The target is a DUF3231 domain-containing protein from Tumebacillus: MSDIMEAVTNVLKSLIDDEPKPPLHVLEVGNCWAYLAYLGDAVTVSQQALNMTTDEDLSGAIHEELKLIEMQKSKLQAFMIDEGIPLPPMTEQVPKCRQDEIPLGVKQTDYEIANALSLKISLSIVACAKAISEAVRVDYGIMFTQFLGQKIVYGTNLRTMMKKRGWLKIPPYYVPPGRPQN

The starting binder is a 92-residue minibinder: GPSLSEALAEASAIEDPEERRDAVEDAVYDYIEGDEDVYDLFERLDDLLEEGDYEEAAQVLIDAAKDPKFAGIDFILDLLIGMAVYASAYNS

Backbone model:
Amino acid sequence: MSDIMEAVTNVLKSLIDDEPKPPLHVLEVGNCWAYLAYLGDAVTVSQQALNMTTDEDLSGAIHEELKLIEMQKSKLQAFMIDEGIPLPPMTEQVPKCRQDEIPLGVKQTDYEIANALSLKISLSIVACAKAISEAVRVDYGIMFTQFLGQKIVYGTNLRTMMKKRGWLKIPPYYVPPGRPQN
Amino acid sequence: GPSLSEALAEASAIEDPEERRDAVEDAVYDYIEGDEDVYDLFERLDDLLEEGDYEEAAQVLIDAAKDPKFAGIDFILDLLIGMAVYASAYNS
């Protein structure tokens, strides 16, 4: 039996052993509500971005992010309904528009869109980690751990694409004291 | 055979706690060992971790989570990635 198989098995046994489930505590409820609200707003921002993208790979990355958001939103919403947690207000869908209809002072470039998307993913990773750190109820904790893993996988793909396009902002490389600089 | 989700659902319905835990273990073990690609993935990950090649292990895991061939264990892969990232943040 591998160590990884044992780790997975132990997590799943822990989930089943948590029956009957205790009530969610107030921080767990709050994290569910806040993350679902975030997911709803993220749809709006990404739909606006699709109206403005010109790069085919970036457009594809935004479609994949929307697919991921819908998957997490569906799972989290079902969880919240089953637990009697009130749902946050949802934003309206963004209509499609032609790019030549967007004023130049409003329209974002692919560079700006990609970096905003990267920031959004980073913030969701922090939110998932916070939700996990406050978990007492096992099914809640497993759910946010899965969300974290899904965001990491997506983020890795996004960084790879951004590097290829020269869109990734890299802070200045560290040069130790005493080394000559060209 | 049944999907891992179906096998776990059946196991969770068992009333006796000890029998339920055994059924969960059997479901996971049988699924992973019954798929040659999944078994090989887990053996490779175990070997890399034993050798301390954590960067390559993380890359193998992320690549597997993107591969349609492993779609049947997306739950496990996402969970493992999340656990690894969270544990790394906690230990730094």

The site is largely helical. One part runs through the target's nonpolar I4, M5, V8, V11, L12 and I16, bordered by S2, K13 and D17. The other lies between target I125 and N157. Binder helices 2 and 3 meet the first part, helix 4 meets the second, and helix 5 spans both.

All structures and binding outcomes here are computed, not measured. Each candidate is built from and compared with the working design, the best so far, and its mutations are discarded unless it takes over that role.

The first candidate, L80F, replaces a helix 5 leucine resting on target I4 and V8. The mutation is predicted to make the binder bind far worse. No reliable pose emerges, perhaps because the ring is too bulky for this space.

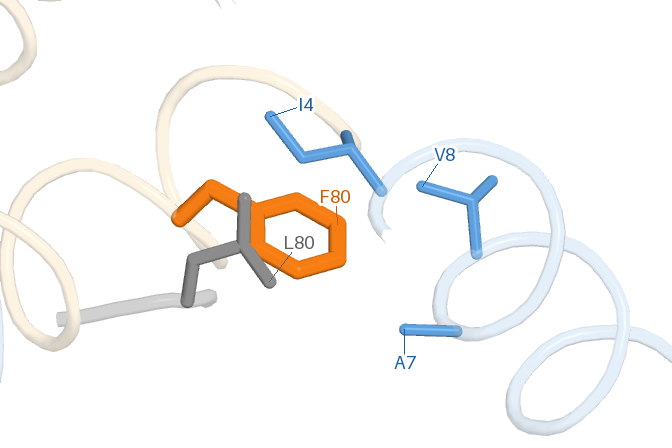
L80F near target I4, A7 and V8, with the old side chain gray, the new one orange and target residues blue. Each close-up shows one of several predicted models, with close polar atoms joined by dashes; the description keeps to bonds found in a majority of the models.

D78E/I81L changes an aspartate hydrogen-bonded to target Q150 and an isoleucine lying against target G149 and I152. Predicted affinity stays about where it was. Both residues keep their partners, and E78 also bonds to target Q146. Preserved chemistry probably explains the tolerance.

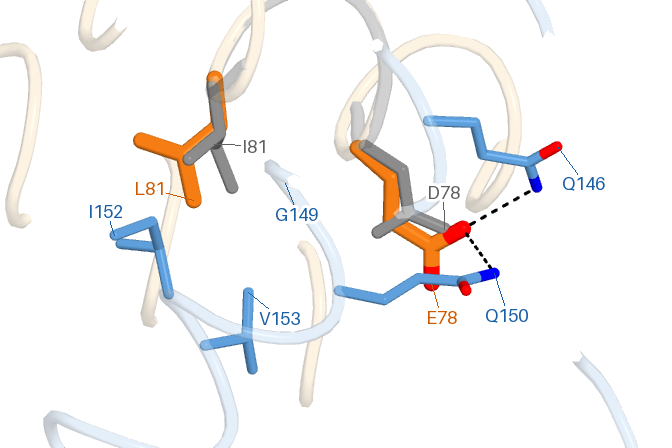
D78E/I81L beside target Q146, G149, Q150 and I152.

V28P alters a helix 2 valine that only grazes target T9 and L12. With V28P, modelled binding weakens, and the complex cannot be placed with confidence. Proline lacks the backbone NH that helical hydrogen bonding needs, so it may distort the helix.

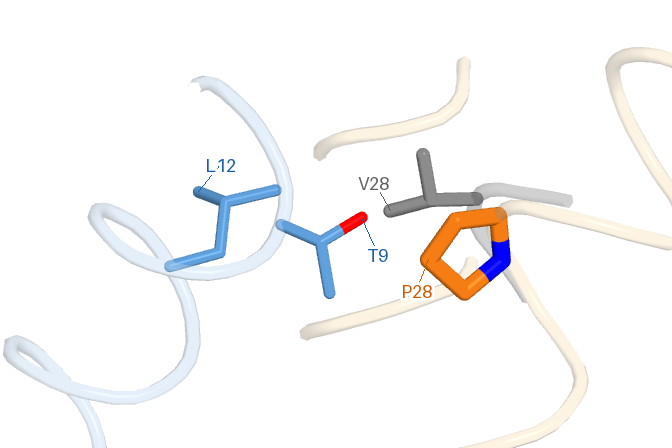
V28P, overlaid on the earlier pose, near target T9 and L12.

In R20Q/L49M, the original side chains lie against target I16 and I4, respectively. This variant is expected to bind more loosely. Q20 keeps I16 and hydrogen-bonds to target K13, but M49 scarcely reaches I4, and binder R21 loses its salt bridge to target D17. Either loss could contribute.

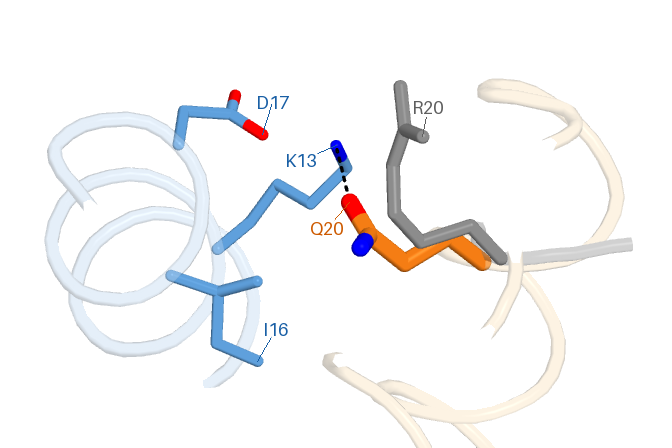
R20Q near target K13, I16 and D17, with the old binder overlaid on the new pose.

E25R reverses the charge of a glutamate that touches target T9 and forms a salt bridge with target K13. The binder is predicted to bind much as before. R25 retains only T9, while binder R20 pairs with target D17. The original bridge seems dispensable, or else compensated.

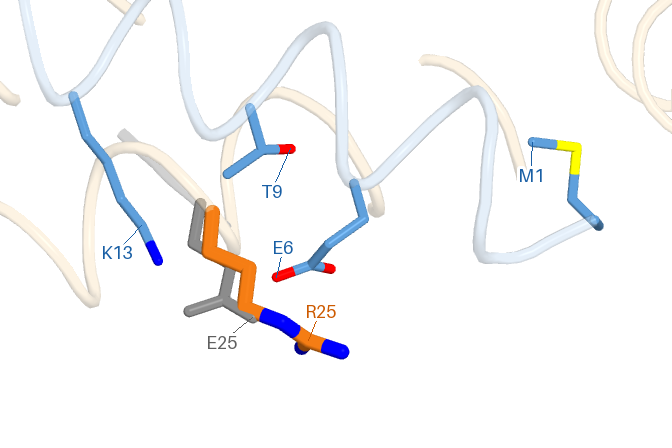
E25R beside target T9 and K13.

S12K/A65K replaces a serine brushing target I16 and an alanine against target V153. Computed affinity rises, and this becomes the working design. K12 lightly touches target I16 and E19, K65 has no persistent partner, and binder D78 adds a hydrogen bond to target Q146. The contacts do not clearly explain the gain.

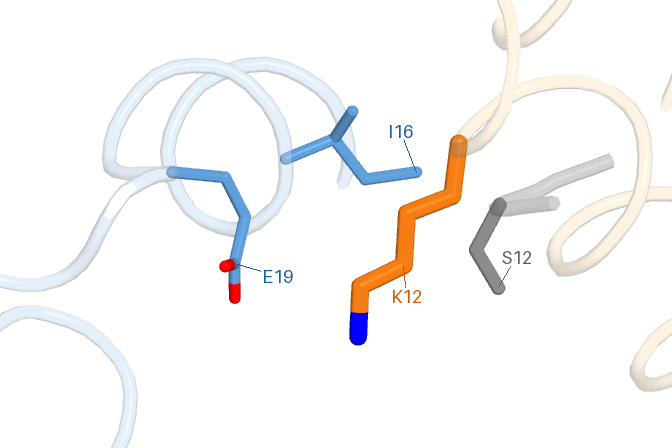
S12K near target I16 and E19.

E25K/F42E/D78R alters the salt bridge to target K13, a ring on target I4 and M5, and the aspartate bonded to target Q146 and Q150. Predicted binding weakens sharply, leaving no dependable pose. Burying a charge at position 42 is a plausible cause, though the three effects cannot be separated.

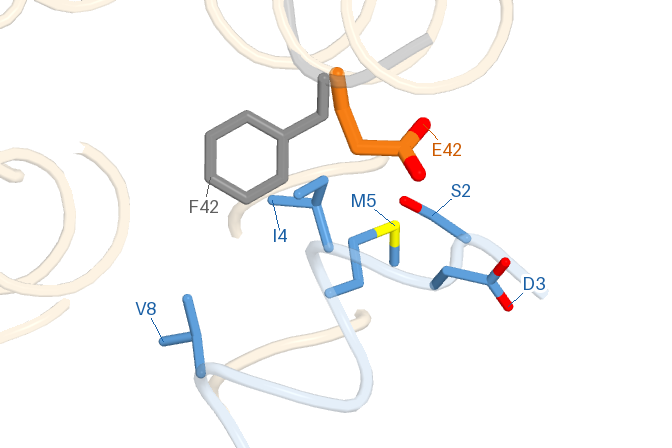
F42E, overlaid on the earlier pose, near target I4, M5 and V8.

In R21Y/L79I, the arginine touches target K13 and pairs with target D17, while the leucine contacts target V11 and T145. The variant is expected to bind about as before. Y21 hydrogen-bonds to D17, and I79 adds target I142 and Q146. Each apparently fills its predecessor's role.

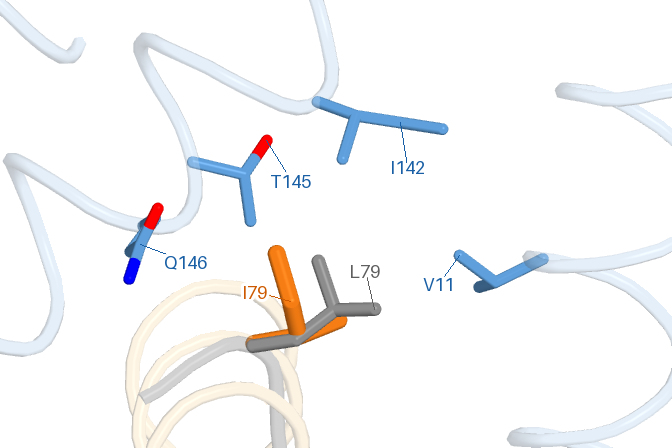
L79I among target V11, I142, T145 and Q146.

I32V trims a helix 2 side chain that sits on target M5. The mutation is predicted to improve binding and joins the working design. V32 still touches M5, and binder L45 regains contact with target I4. The smaller residue may let the neighboring helices settle more closely.

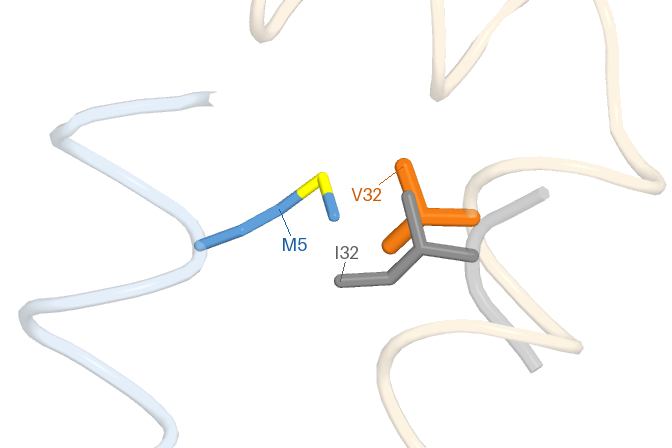
I32V beside target M5.

R21E/E25Q/V85P changes the salt-bridge partners of target D17 and K13, along with a valine on target I152. Modelled affinity falls. Q25 still hydrogen-bonds to K13, but E21 brings negative charge near D17, and P85 leaves I152 and merely brushes target L148. Repulsion and a disturbed helix 5 could both contribute.

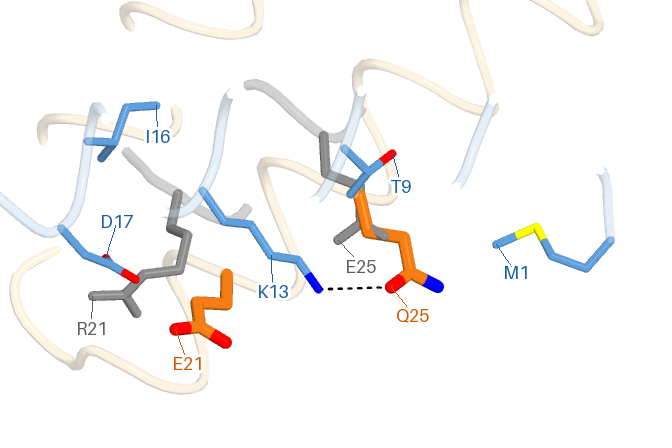
R21E/E25Q near target T9, K13 and D17.

F75T/I81F exchanges a ring touching target L12, I142 and Q146 and the isoleucine on target G149 and I152. Computed binding weakens greatly. The pose shifts, T75 has no lasting contact, and F81 trades I152 for target Q150. Threonine is probably too small to span the gap, and the new ring may fit poorly against the target helix.

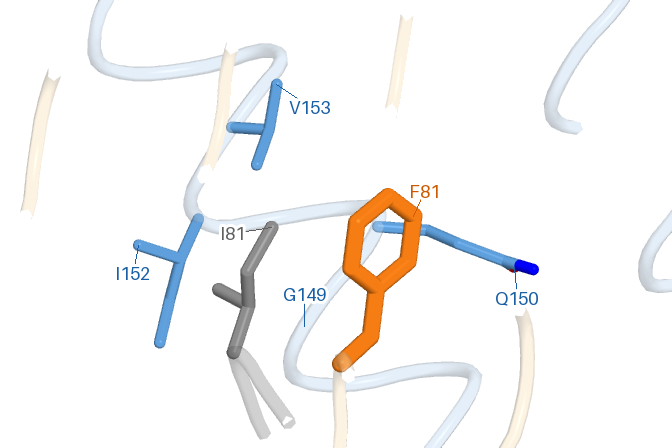
I81F beside target G149, Q150 and I152.

D78Y replaces the aspartate that hydrogen-bonds to target Q146 and Q150. This variant is predicted to bind much more loosely. Y78 lies against target G149, Q150 and V153 without either bond, and binder F75 loses target I142. Given the earlier tolerance of glutamate, the glutamines seem to prefer a carboxylate to a bulky ring.

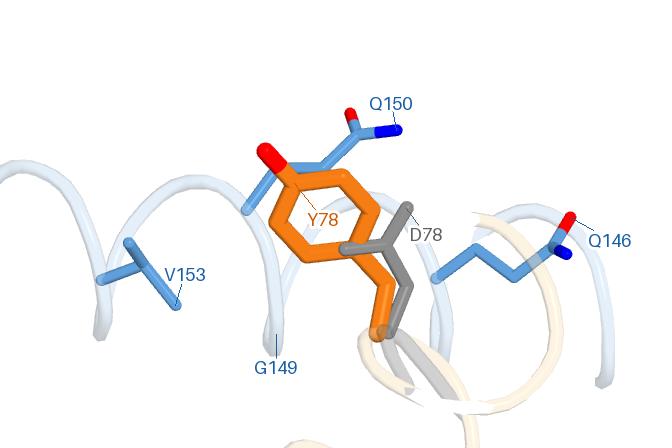
D78Y near target Q146, G149, Q150 and V153.

F42Y adds a hydroxyl to the ring covering target I4 and M5. The model has the binder binding worse. Y42 keeps both contacts, although binder V24 loses target I16. As with glutamate here, a polar group may be costly to bury against a nonpolar surface.

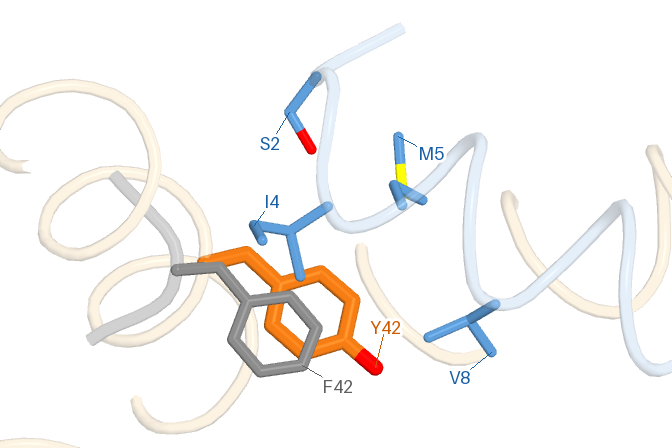
F42Y near target I4, M5 and V8.

L49M/K66R/F75L alters a leucine on target I4, a lysine hydrogen-bonded to target N157, and the ring on target L12, I142 and Q146. Predicted affinity falls steeply. M49 hardly meets I4, R66 has no stable partner, and L75 only skims L12 and Q146. All three contacts erode, so none alone can be blamed.

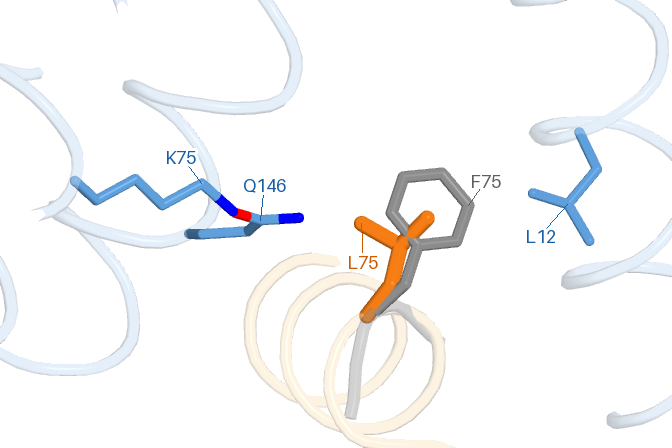
F75L near target L12 and Q146, with the old binder overlaid on the new pose.

L8E/V28A replaces a helix 1 leucine against target L12 and the valine grazing target T9 and L12. Modelled binding weakens. E8 touches target L15 instead, and A28 stays in faint contact. Thinner nonpolar cover over L12 is a likely reason.

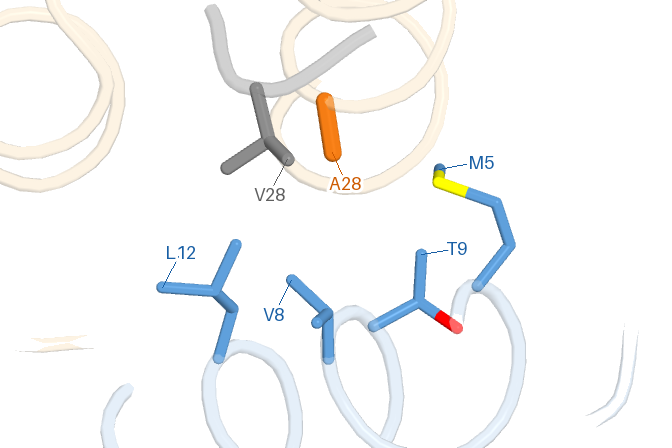
V28A near target M5, T9 and L12.

In E33Q/M83Y, the glutamate has no regular partner and the methionine rests on target V11. The variant is expected to bind far more loosely. Q33 brushes target M5, while Y83 makes no sustained contact. A rigid ring may be unable to follow methionine's flexible path to V11, though neither mutation is tested alone.

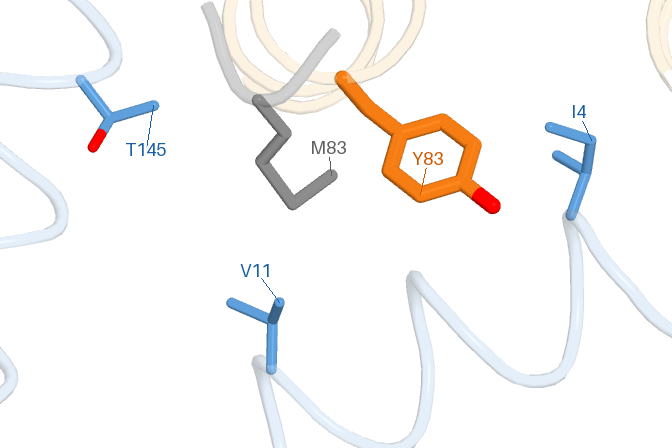
M83Y near target I4, V11 and T145.

P17E/D46N changes a proline with no settled contact and an aspartate hydrogen-bonded to target S2 and the backbone of target D3 and I4. The pair is predicted to make binding worse. E17 approaches the like-charged target D17, and N46 bonds to the backbone of target M1 and I4, losing S2 and D3. Aspartate may better cap the exposed NH groups at the start of this target helix.

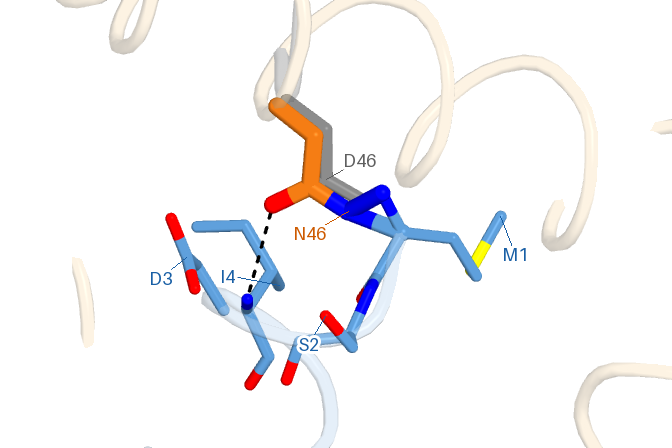
D46N beside target M1, S2, D3 and I4.

E33M/L79F/A89M replaces two residues without steady partners and, at position 79, a leucine touching target T145 and Q146. Computed affinity rises greatly, and all three are kept. F79 contacts target V11, I142 and T145, M33 grazes target M5, and M89 grazes target I125 and A129. Broader nonpolar coverage may be responsible, but no mutation can be credited individually. Isoleucine at 79 reaches these same residues in a variant with no predicted gain.

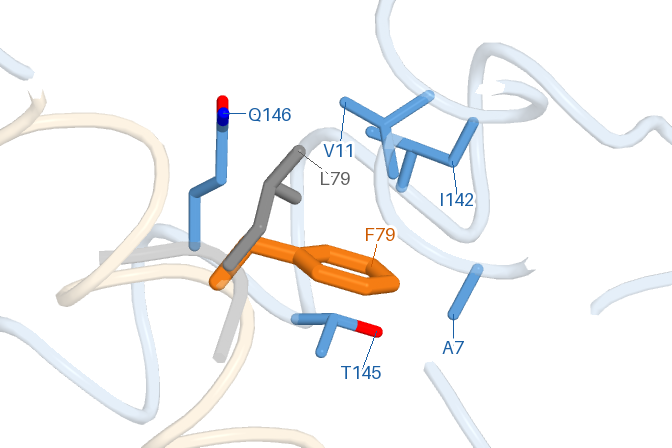
L79F among target V11, I142 and T145.

The best design overall carries S12K/I32V/E33M/A65K/L79F/A89M and is predicted to bind far better than the start, with a confidently modelled interface: GPSLSEALAEAKAIEDPEERRDAVEDAVYDYVMGDEDVYDLFERLDDLLEEGDYEEAAQVLIDAKKDPKFAGIDFILDFLIGMAVYASMYNS

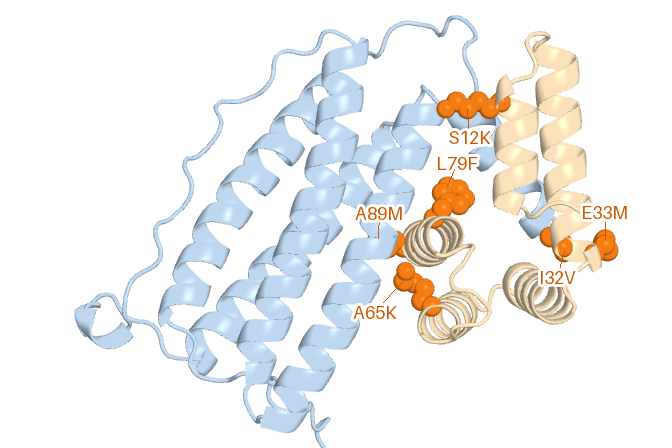
The final complex, with the target pale blue, the binder pale orange and side chains that differ from the start as orange spheres.

The predictions favor well-fitted nonpolar side chains along the target's I4 to I16 stretch. Binder F42, L45, L49 and L80 surround target I4, V32 meets target M5, and L8, V24 and F75 cover target L12. Binder F79 links the two parts of the site, while I81 and V85 rest on target I152 and Y86 reaches target A129 to S133. Methionines at binder positions 33 and 89 accompany the largest predicted gain.

Among polar contacts, the predictions favor a carboxylate at binder position 78 facing target Q150 and, less certainly, aspartate at 46. The salt bridges to target K13 and D17 appear replaceable. The changes to avoid are proline within the contacting helices, polar groups at binder position 42, and rings at 78 or 80. Rings at 81 or 83 and smaller residues at 75 also look unfavorable, though they are seen only alongside other mutations.